# Nanobody design against a Spirosoma BON domain

The surface this nanobody covers is made of two helices, the strands beside them and the loops that join them. It belongs to a BON domain-containing protein from Spirosoma. All structures and binding outcomes described here are computational predictions, and none comes from an assay.

Target sequence: MNSIPDEEQLKKNVEDRIREAILAIEPDAQVTVSVDMRTGKVVVEGADDDLVNRAIDSIPSSDSSDE

Starting nanobody: QVQLVESGGGLVQAGGSLRLSCAVSGRDLSRYNAGWFRQAPGKEREFVATIFRVDGSTLYADSVKGRFTISRDTAKNMVFLQMNSLKIEDTALYYCAVFGIATRDYSRSIDDLDYWGQGTQVTVSS

Structure prediction before any mutation:
């Protein structure tokens, strides 16, 4: 029973989104994504900088200037 | 070169509101998680709020939850902190920061780096 958003669920959602984006580019990657929810720092294992950057670029921006 | 410049600080009465802004240059904000931190004199820097790139989810320190709102405008390359119901204990130097995604095998750190602003002072008076 949760009356406040579950930090662990939010963490998992962020980690999964990034991991899924990497795997969409490189399905055989053995990727671990770790998020520090208190700083927003993300660490990725199993992918180099180029793959991670391409994965990030594939995620649609959630920012909306029309709101 | 990367710069984060905070603005919007000042002196405000308790119960009042301020809106902090952070202008990011040299990097595309849409590629970063962003956050606000604060440091009062004689205290350690503490987390205030983070907004996550991938889904726009937010996390707040318990001391500010319900009173502060982090937001961003990636078209303008800006991060904001709306501060309502301000208390004397909110008095601090407020920093914005953006956080890159680090890889374990990186030795080139430009896209992996965290970047911090110089801070803007918020002073809450009774």
């Amino acid at each position: 029973m949760n009356s406040i958003p579950d930090e662990e669920q939010l963490k998992k959602n962020v980690e999964d989104r990034i991991r899924e984006a990497i795997l969409a580019i490189e399905p055989d990657a053995q990727v671990t994504v770790s998020v520090d929810m208190r700083t927003g720092k993300v660490v990725v294992e199993g992918a180099d900088d180029d793959l991670v950057n391409r994965a990030i670029d594939s995620i649609p921006s959630s920012d909306s200037s029309d709101e | 070169q990367v710069q984060l410049v905070e603005s919007g600080g000042g002196l405000v009465q308790a119960g009042g509101s301020l809106r902090l802004s952070c202008a990011v240059s040299g990097r595309d904000l849409s590629r970063y998680n962003a956050g606000w931190f604060r440091q009062a004199p004689g205290k350690e820097r503490e987390f205030v709020a983070t907004i996550f790139r991938v889904d726009g989810s937010t996390l707040y320190a318990d001391s500010v939850k319900g009173r502060f709102t982090i937001s961003r405008d990636t078209a303008k390359n800006m991060v904001f902190l709306q501060m309502n119901s301000l208390k004397i204990e909110d008095t601090a130097l407020y920093y914005c920061a953006v956080f890159g995604i680090a890889t374990r095998d990186y030795s080139r750190s430009i896209d992996d780096l965290d970047y911090w602003g110089q801070g803007t002072q918020v002073t809450v008076s009774s």

Numbering runs sequentially along each chain and follows no antibody scheme. Each design is made from, and compared with, the parent sequence, meaning the best one so far. The starting nanobody cannot be placed reliably on the target.

## The CDR3 loop

With D112→W, the predicted association of the binder with the target deteriorates. A small acidic side chain in CDR3 becomes a large aromatic one, but neither version has a dependable pose, so contacts offer no explanation.

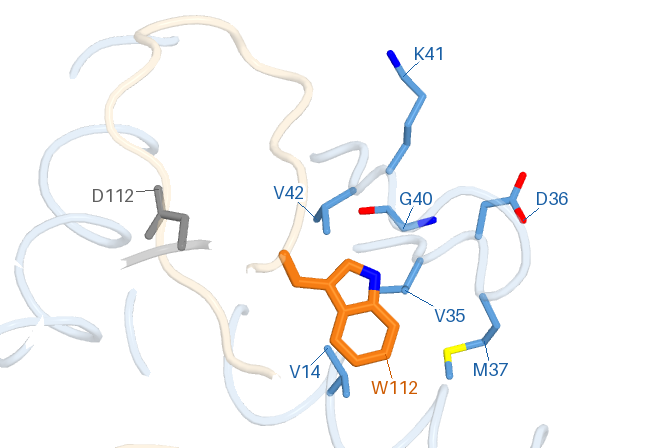
D112→W near target V35, M37 and V42, with the old binder laid onto the new pose, the old side chain gray, the new one orange and target residues blue. Each close-up shows one of several predicted models, with close polar atoms joined by dashes; the text goes by what most predictions agree on, which may be fewer bonds.

Together, T103→S, D112→Y and D114→P seem to diminish predicted affinity. The pose remains uncertain, and the three CDR3 changes cannot be judged separately. The starting sequence stays the parent.

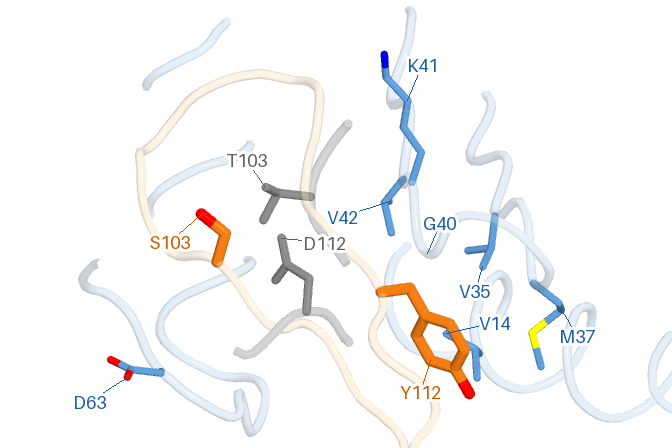
D112→Y and T103→S with target V14, M37, K41 and D63, the old binder laid onto the new pose.

After F99→Q, the computed affinity is higher. The binder now settles into a defined pose, with its Q99 grazing target T39, G40 and K41. So light a contact is unlikely to supply much binding itself; the slimmer, polar side chain may let CDR3 lie better against the target. This design becomes the parent.

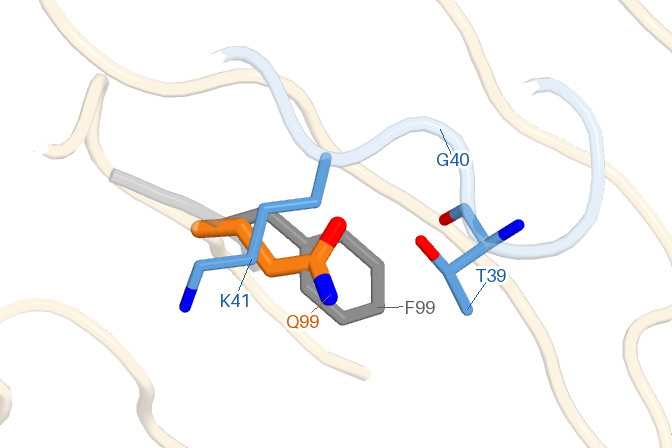
F99→Q beside target T39, G40 and K41.

## CDR2 and CDR3 across the helices and strands

What happens to predicted binding with F52→P is that it drops sharply. In the parent, this CDR2 phenylalanine lies against target L10 and V14 of the first helix and V35, G40 and V42 of the strands. Proline removes the aromatic ring from that nonpolar patch and constrains the backbone, and the pose becomes unreliable.

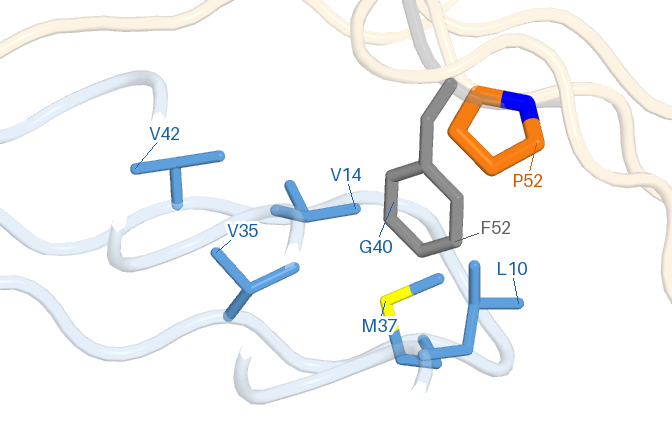
F52→P among target L10, V14, V35, G40 and V42.

Should I101→T and S109→W be adopted, the target is expected to be held far more weakly. Binder I101 nestles among target V42, V44, V52 and I56, whereas binder S109 makes no lasting contact. The variant has no clear pose. Putting a hydroxyl into a nonpolar site is a plausible cause, though the tryptophan may contribute.

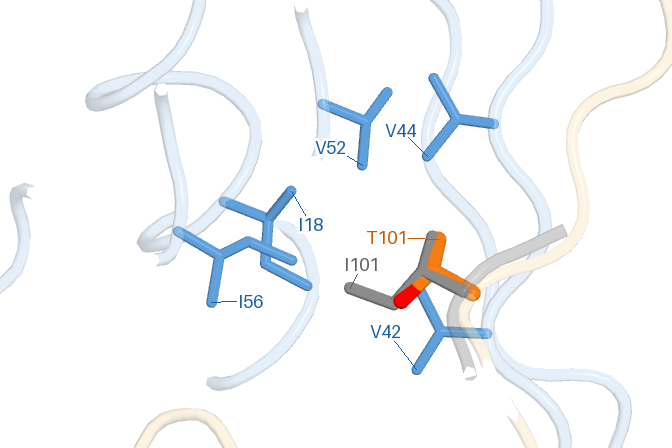
I101→T with target I18, V42, V44, V52 and I56.

Were the binder to take on F52→V, the predicted result would be a large loss of binding. The pose again dissolves, although valine is hydrophobic and lacks proline's backbone constraint. The two substitutions together suggest that the patch around target V14 and V42 needs the reach of the aromatic ring.

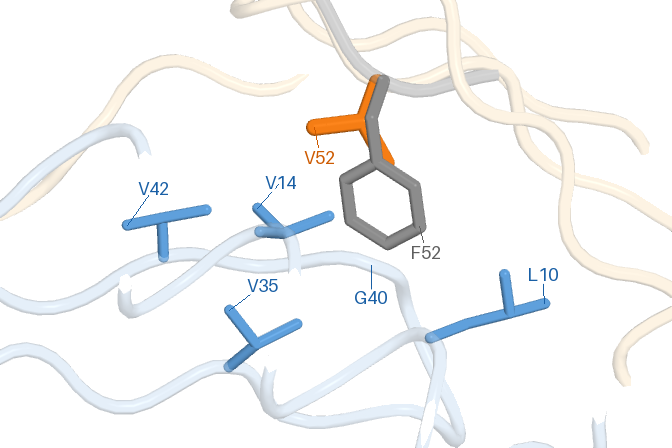
F52→V among target L10, V14, V35, G40 and V42.

With I101→F and I110→R, the modelled association seems to hold about level. Binder F101 keeps target V42, V52 and I56 and trades V44 for I18, so the site appears to accept a larger hydrophobe. Binder position 110 has no persistent contact either way. Elsewhere, binder R72 gains a hydrogen bond to the backbone of target S62, while binder R31 and T103 lose packing against the second helix. The parent is kept.

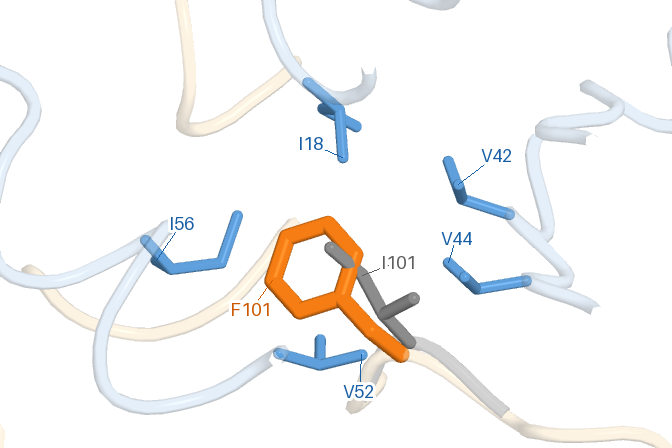
I101→F with target I18, V42, V44, V52 and I56.

Q99→G seems to diminish predicted affinity greatly. The glutamine only brushes target T39 through K41, yet without it the pose is no longer defined. Since glutamine fares better than both phenylalanine and glycine, its job may be to support the shape of CDR3 without crowding it.

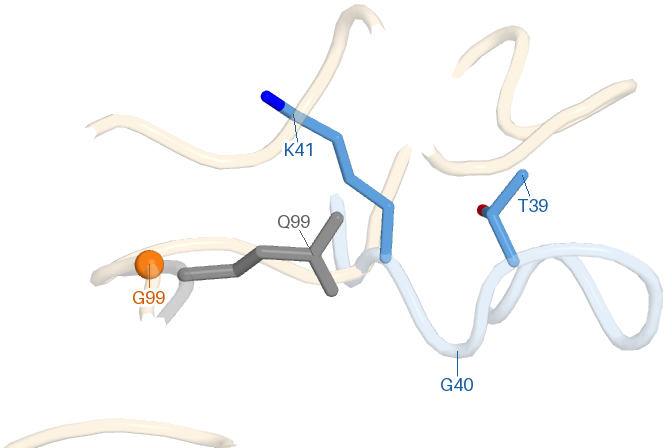
Q99→G beside target T39, G40 and K41, with the variant laid onto the earlier design's pose.

After V54→Y, S57→Y and L59→V, the computed affinity is lower. Binder Y54 keeps target V14, I18 and I59 and swaps R17 for I56, while binder Y57 extends from target L10 to N13 and V14. Binder V59 retains target E7 and M37. Binder D55 gains a salt bridge to target R17, but binder F52 loses target L10. The added bulk may displace CDR2 from a better fit, and none of the three is carried forward.

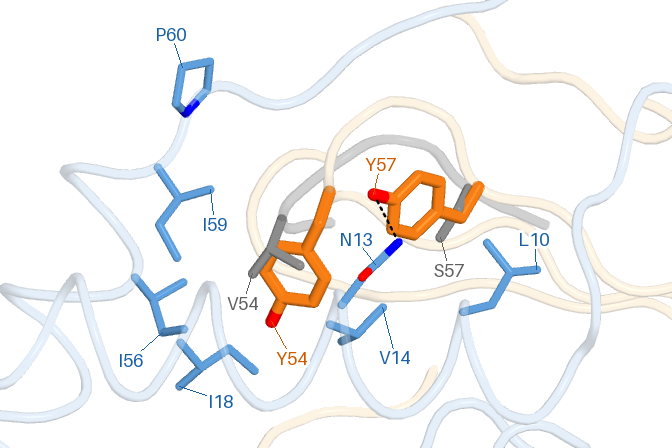
V54→Y and S57→Y with target L10, N13, V14, I18, I56 and I59.

What happens to predicted binding with G100→R is that it goes up. The glycine just skims target V42, whereas arginine reaches target D49 and forms a salt bridge. Binder V54 also gains a backbone hydrogen bond to target R17. The charge pairing may help, as may replacing a flexible glycine. R100 enters the parent.

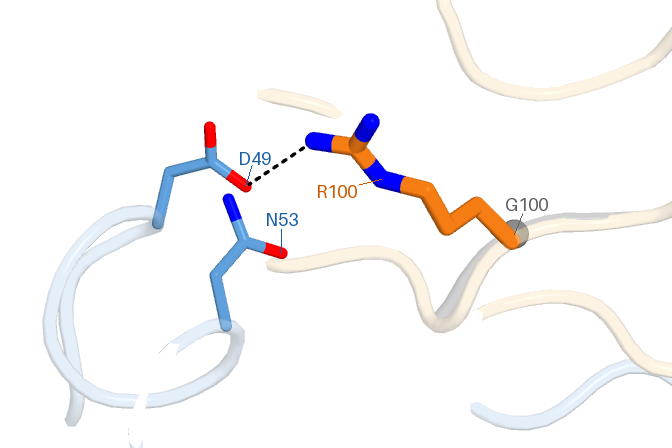
G100→R with target D49 and N53.

## Around the strand edge and the second helix

Should N33→V be adopted, the target is predicted to be held much more weakly. This CDR1 asparagine sits lightly against target G40 and V42, and with valine no reliable pose remains. Such faint contacts do not explain the loss; a branched, nonpolar side chain may fit poorly between the binder's loops.

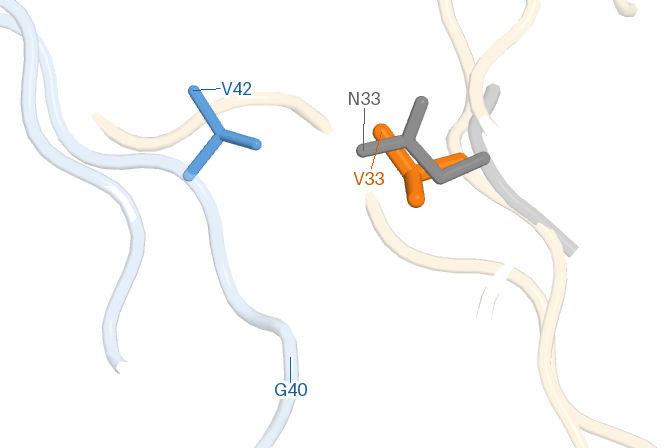
N33→V beside target G40 and V42.

Were the binder to take on R53→T, the computed result would be a loss of binding. Binder R53 lies along target I56 and hydrogen-bonds to the backbone of target I56 and I59, at the end of the second helix. Threonine, apparently too short for those bonds, only grazes I56. The salt bridge from binder R100 and the hydrogen bond from binder V54 also disappear.

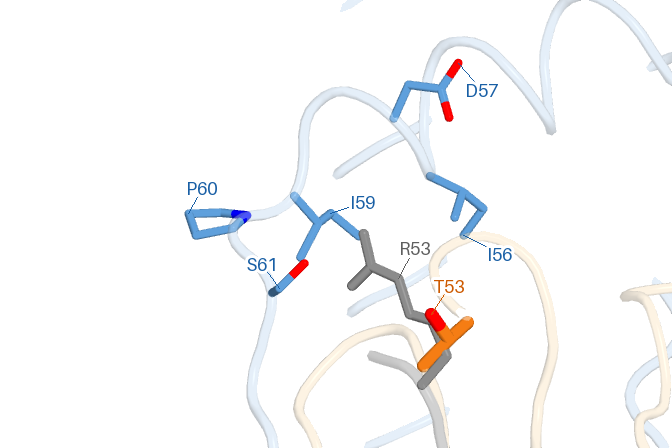
R53→T with target I56, D57, I59, P60 and S61.

With L59→F, I101→L and A102→W, the predicted association deteriorates severely. In the parent, binder A102 pairs backbone to backbone with target V42 and V44, as neighboring β-strands do. In the variant the pose shifts, binder T103 takes over that pairing, and W102 spreads across the strand and second helix. Binder L101 keeps only target I56, and binder F59 trades target E7 for L10. The tryptophan may push CDR3 out of register, but no design tests it alone.

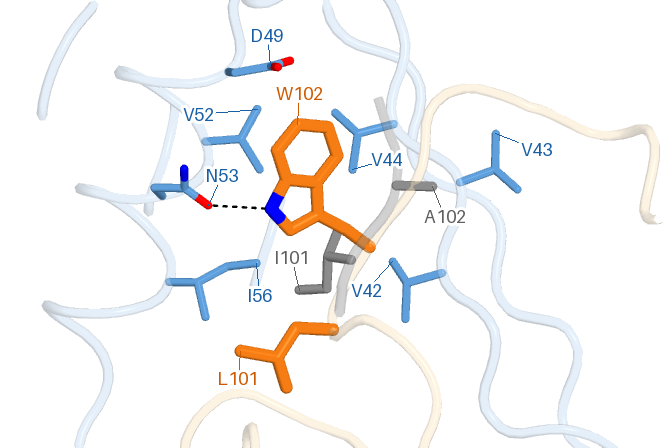
A102→W and I101→L with target V42, V44, D49, V52, N53 and I56.

T50→Y seems to diminish modelled affinity. Binder T50 rests against target G40. Tyrosine keeps that contact, adds target T39 and hydrogen-bonds to the G40 backbone, but binder F47 loses its own contact with T39. The ring may be competing for occupied space, so the threonine stays.

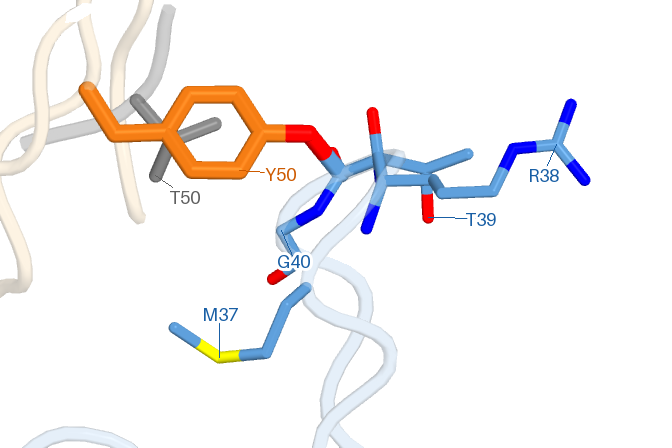
T50→Y with target M37, R38, T39 and G40.

After A34→S, the predicted affinity is higher. Neither residue at this CDR1 position keeps contact with the target, and salt bridges are lost from binder R100 to target D49 and from binder R104 to target E45. The contacts do not account for the gain, which may arise within the nanobody's fold. S34 joins the parent.

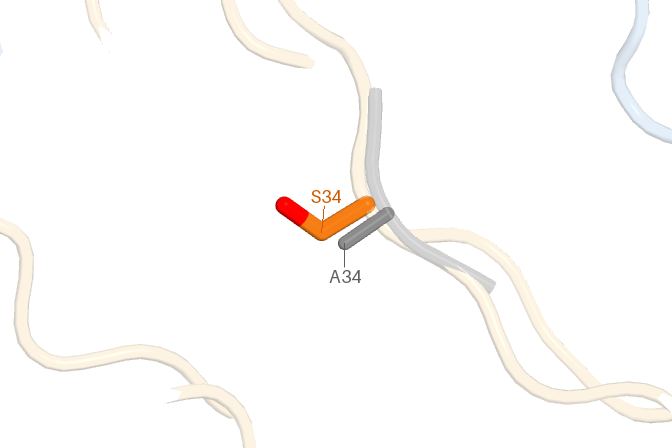
A34→S, with no target residue close enough to be drawn.

## The outer faces of the helices

What happens to computed binding with S57→N is that it falls steeply. Binder S57 touches target L10, and asparagine reaches target V14 as well. Meanwhile binder F52 loses target L10 and binder V54 loses target V14, although binder D55 gains a salt bridge to target R17. As in the design carrying tyrosine here, a larger side chain seems to intrude on the hydrophobic packing of its neighbors.

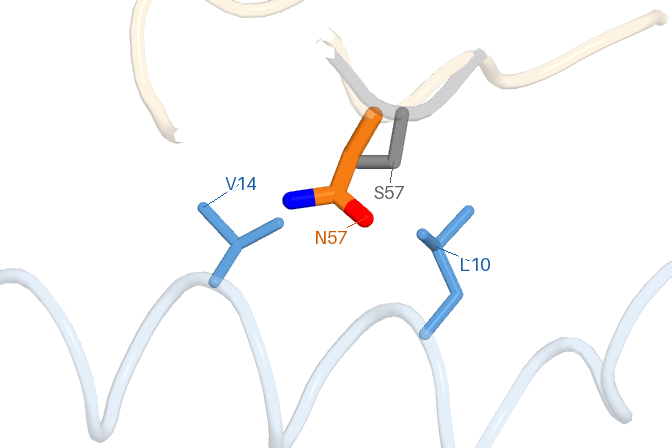
S57→N with target L10 and V14.

Should S30→N and L113→D be adopted, the target is expected to be held more tightly. Binder S30 merely brushes target I56, whereas N30 hydrogen-bonds to target D57. Binder position 113 has no regular contact before or after. Binder R100 regains its salt bridge to target D49 and adds a backbone hydrogen bond to target K41. The new polar bonds may explain the gain, though the two mutations are not separated. Both are carried forward.

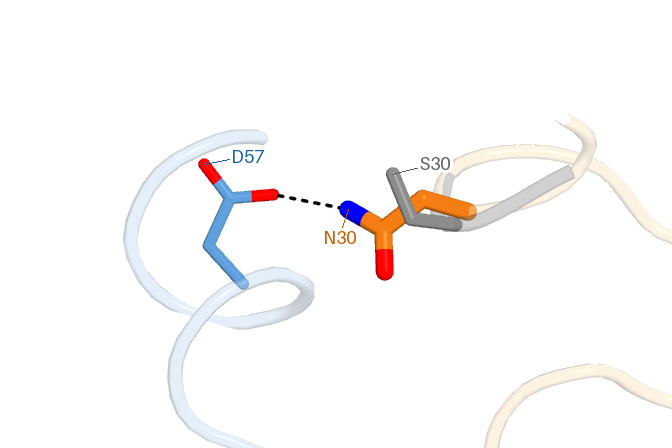
S30→N with target D57.

Were the binder to take on D28→T, R100→L and Y106→D, the predicted result would be an improvement in binding. Binder positions 28 and 106 stay clear of lasting contact. Binder L100 keeps the backbone hydrogen bond to target K41 but cannot form the salt bridge to target D49. Binder R31 takes up that role, leaving target D57. The positive partner for D49 therefore need not come from position 100, although no single mutation can be credited. All three are kept.

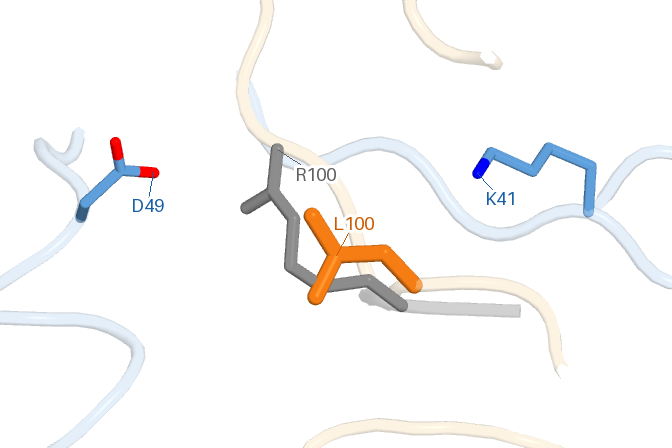
R100→L with target K41 and D49.

## The whole interface

This last design is the best overall, with a confidently modelled interface and far better predicted binding than the start. It carries D28→T, S30→N, A34→S, F99→Q, G100→L, Y106→D and L113→D.

Final nanobody: QVQLVESGGGLVQAGGSLRLSCAVSGRTLNRYNSGWFRQAPGKEREFVATIFRVDGSTLYADSVKGRFTISRDTAKNMVFLQMNSLKIEDTALYYCAVQLIATRDDSRSIDDDDYWGQGTQVTVSS

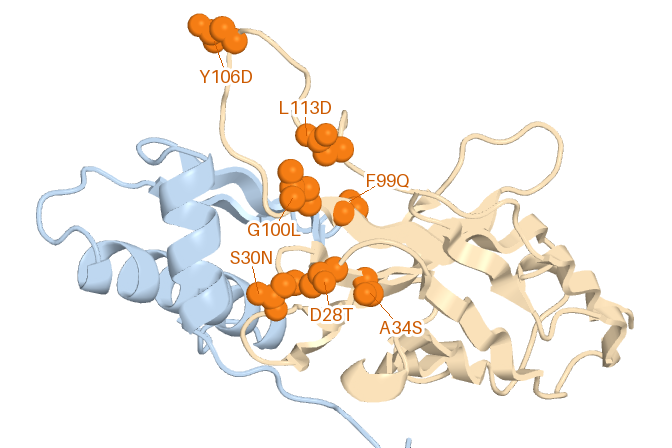
The final complex, with the target pale blue, the binder pale orange and side chains that differ from the start as orange spheres.

## What the target wants from a binder

The predictions favor hydrophobic side chains over the surface between the target's helices and strands. Binder F52 covers target L10, V14, V35 and V42, with binder V54 alongside. Binder position 101 meets target I18, V42 and I56, where isoleucine fits and phenylalanine appears tolerated. Binder A102 and R104 pair with the backbone of the target strand at V42 and V44, and glutamine is the preferred residue of those tried at binder position 99.

Around this core, the models favor polar partners. Binder R53 bonds to the backbone at the end of the second helix, and binder N30 to target D57. Salt bridges join binder R31 and R108 to target D49, binder K65 to target E7, binder R72 to target D63, and binder D114 to target K41.

The predictions disfavor shrinking binder F52, R53 or Q99, replacing N33 with valine, and enlarging T50 or S57. Tryptophan at 102 is also suspect, though it appears only in combination. On this surface, extra contacts from a bigger side chain tend to come at the expense of those its neighbors already make.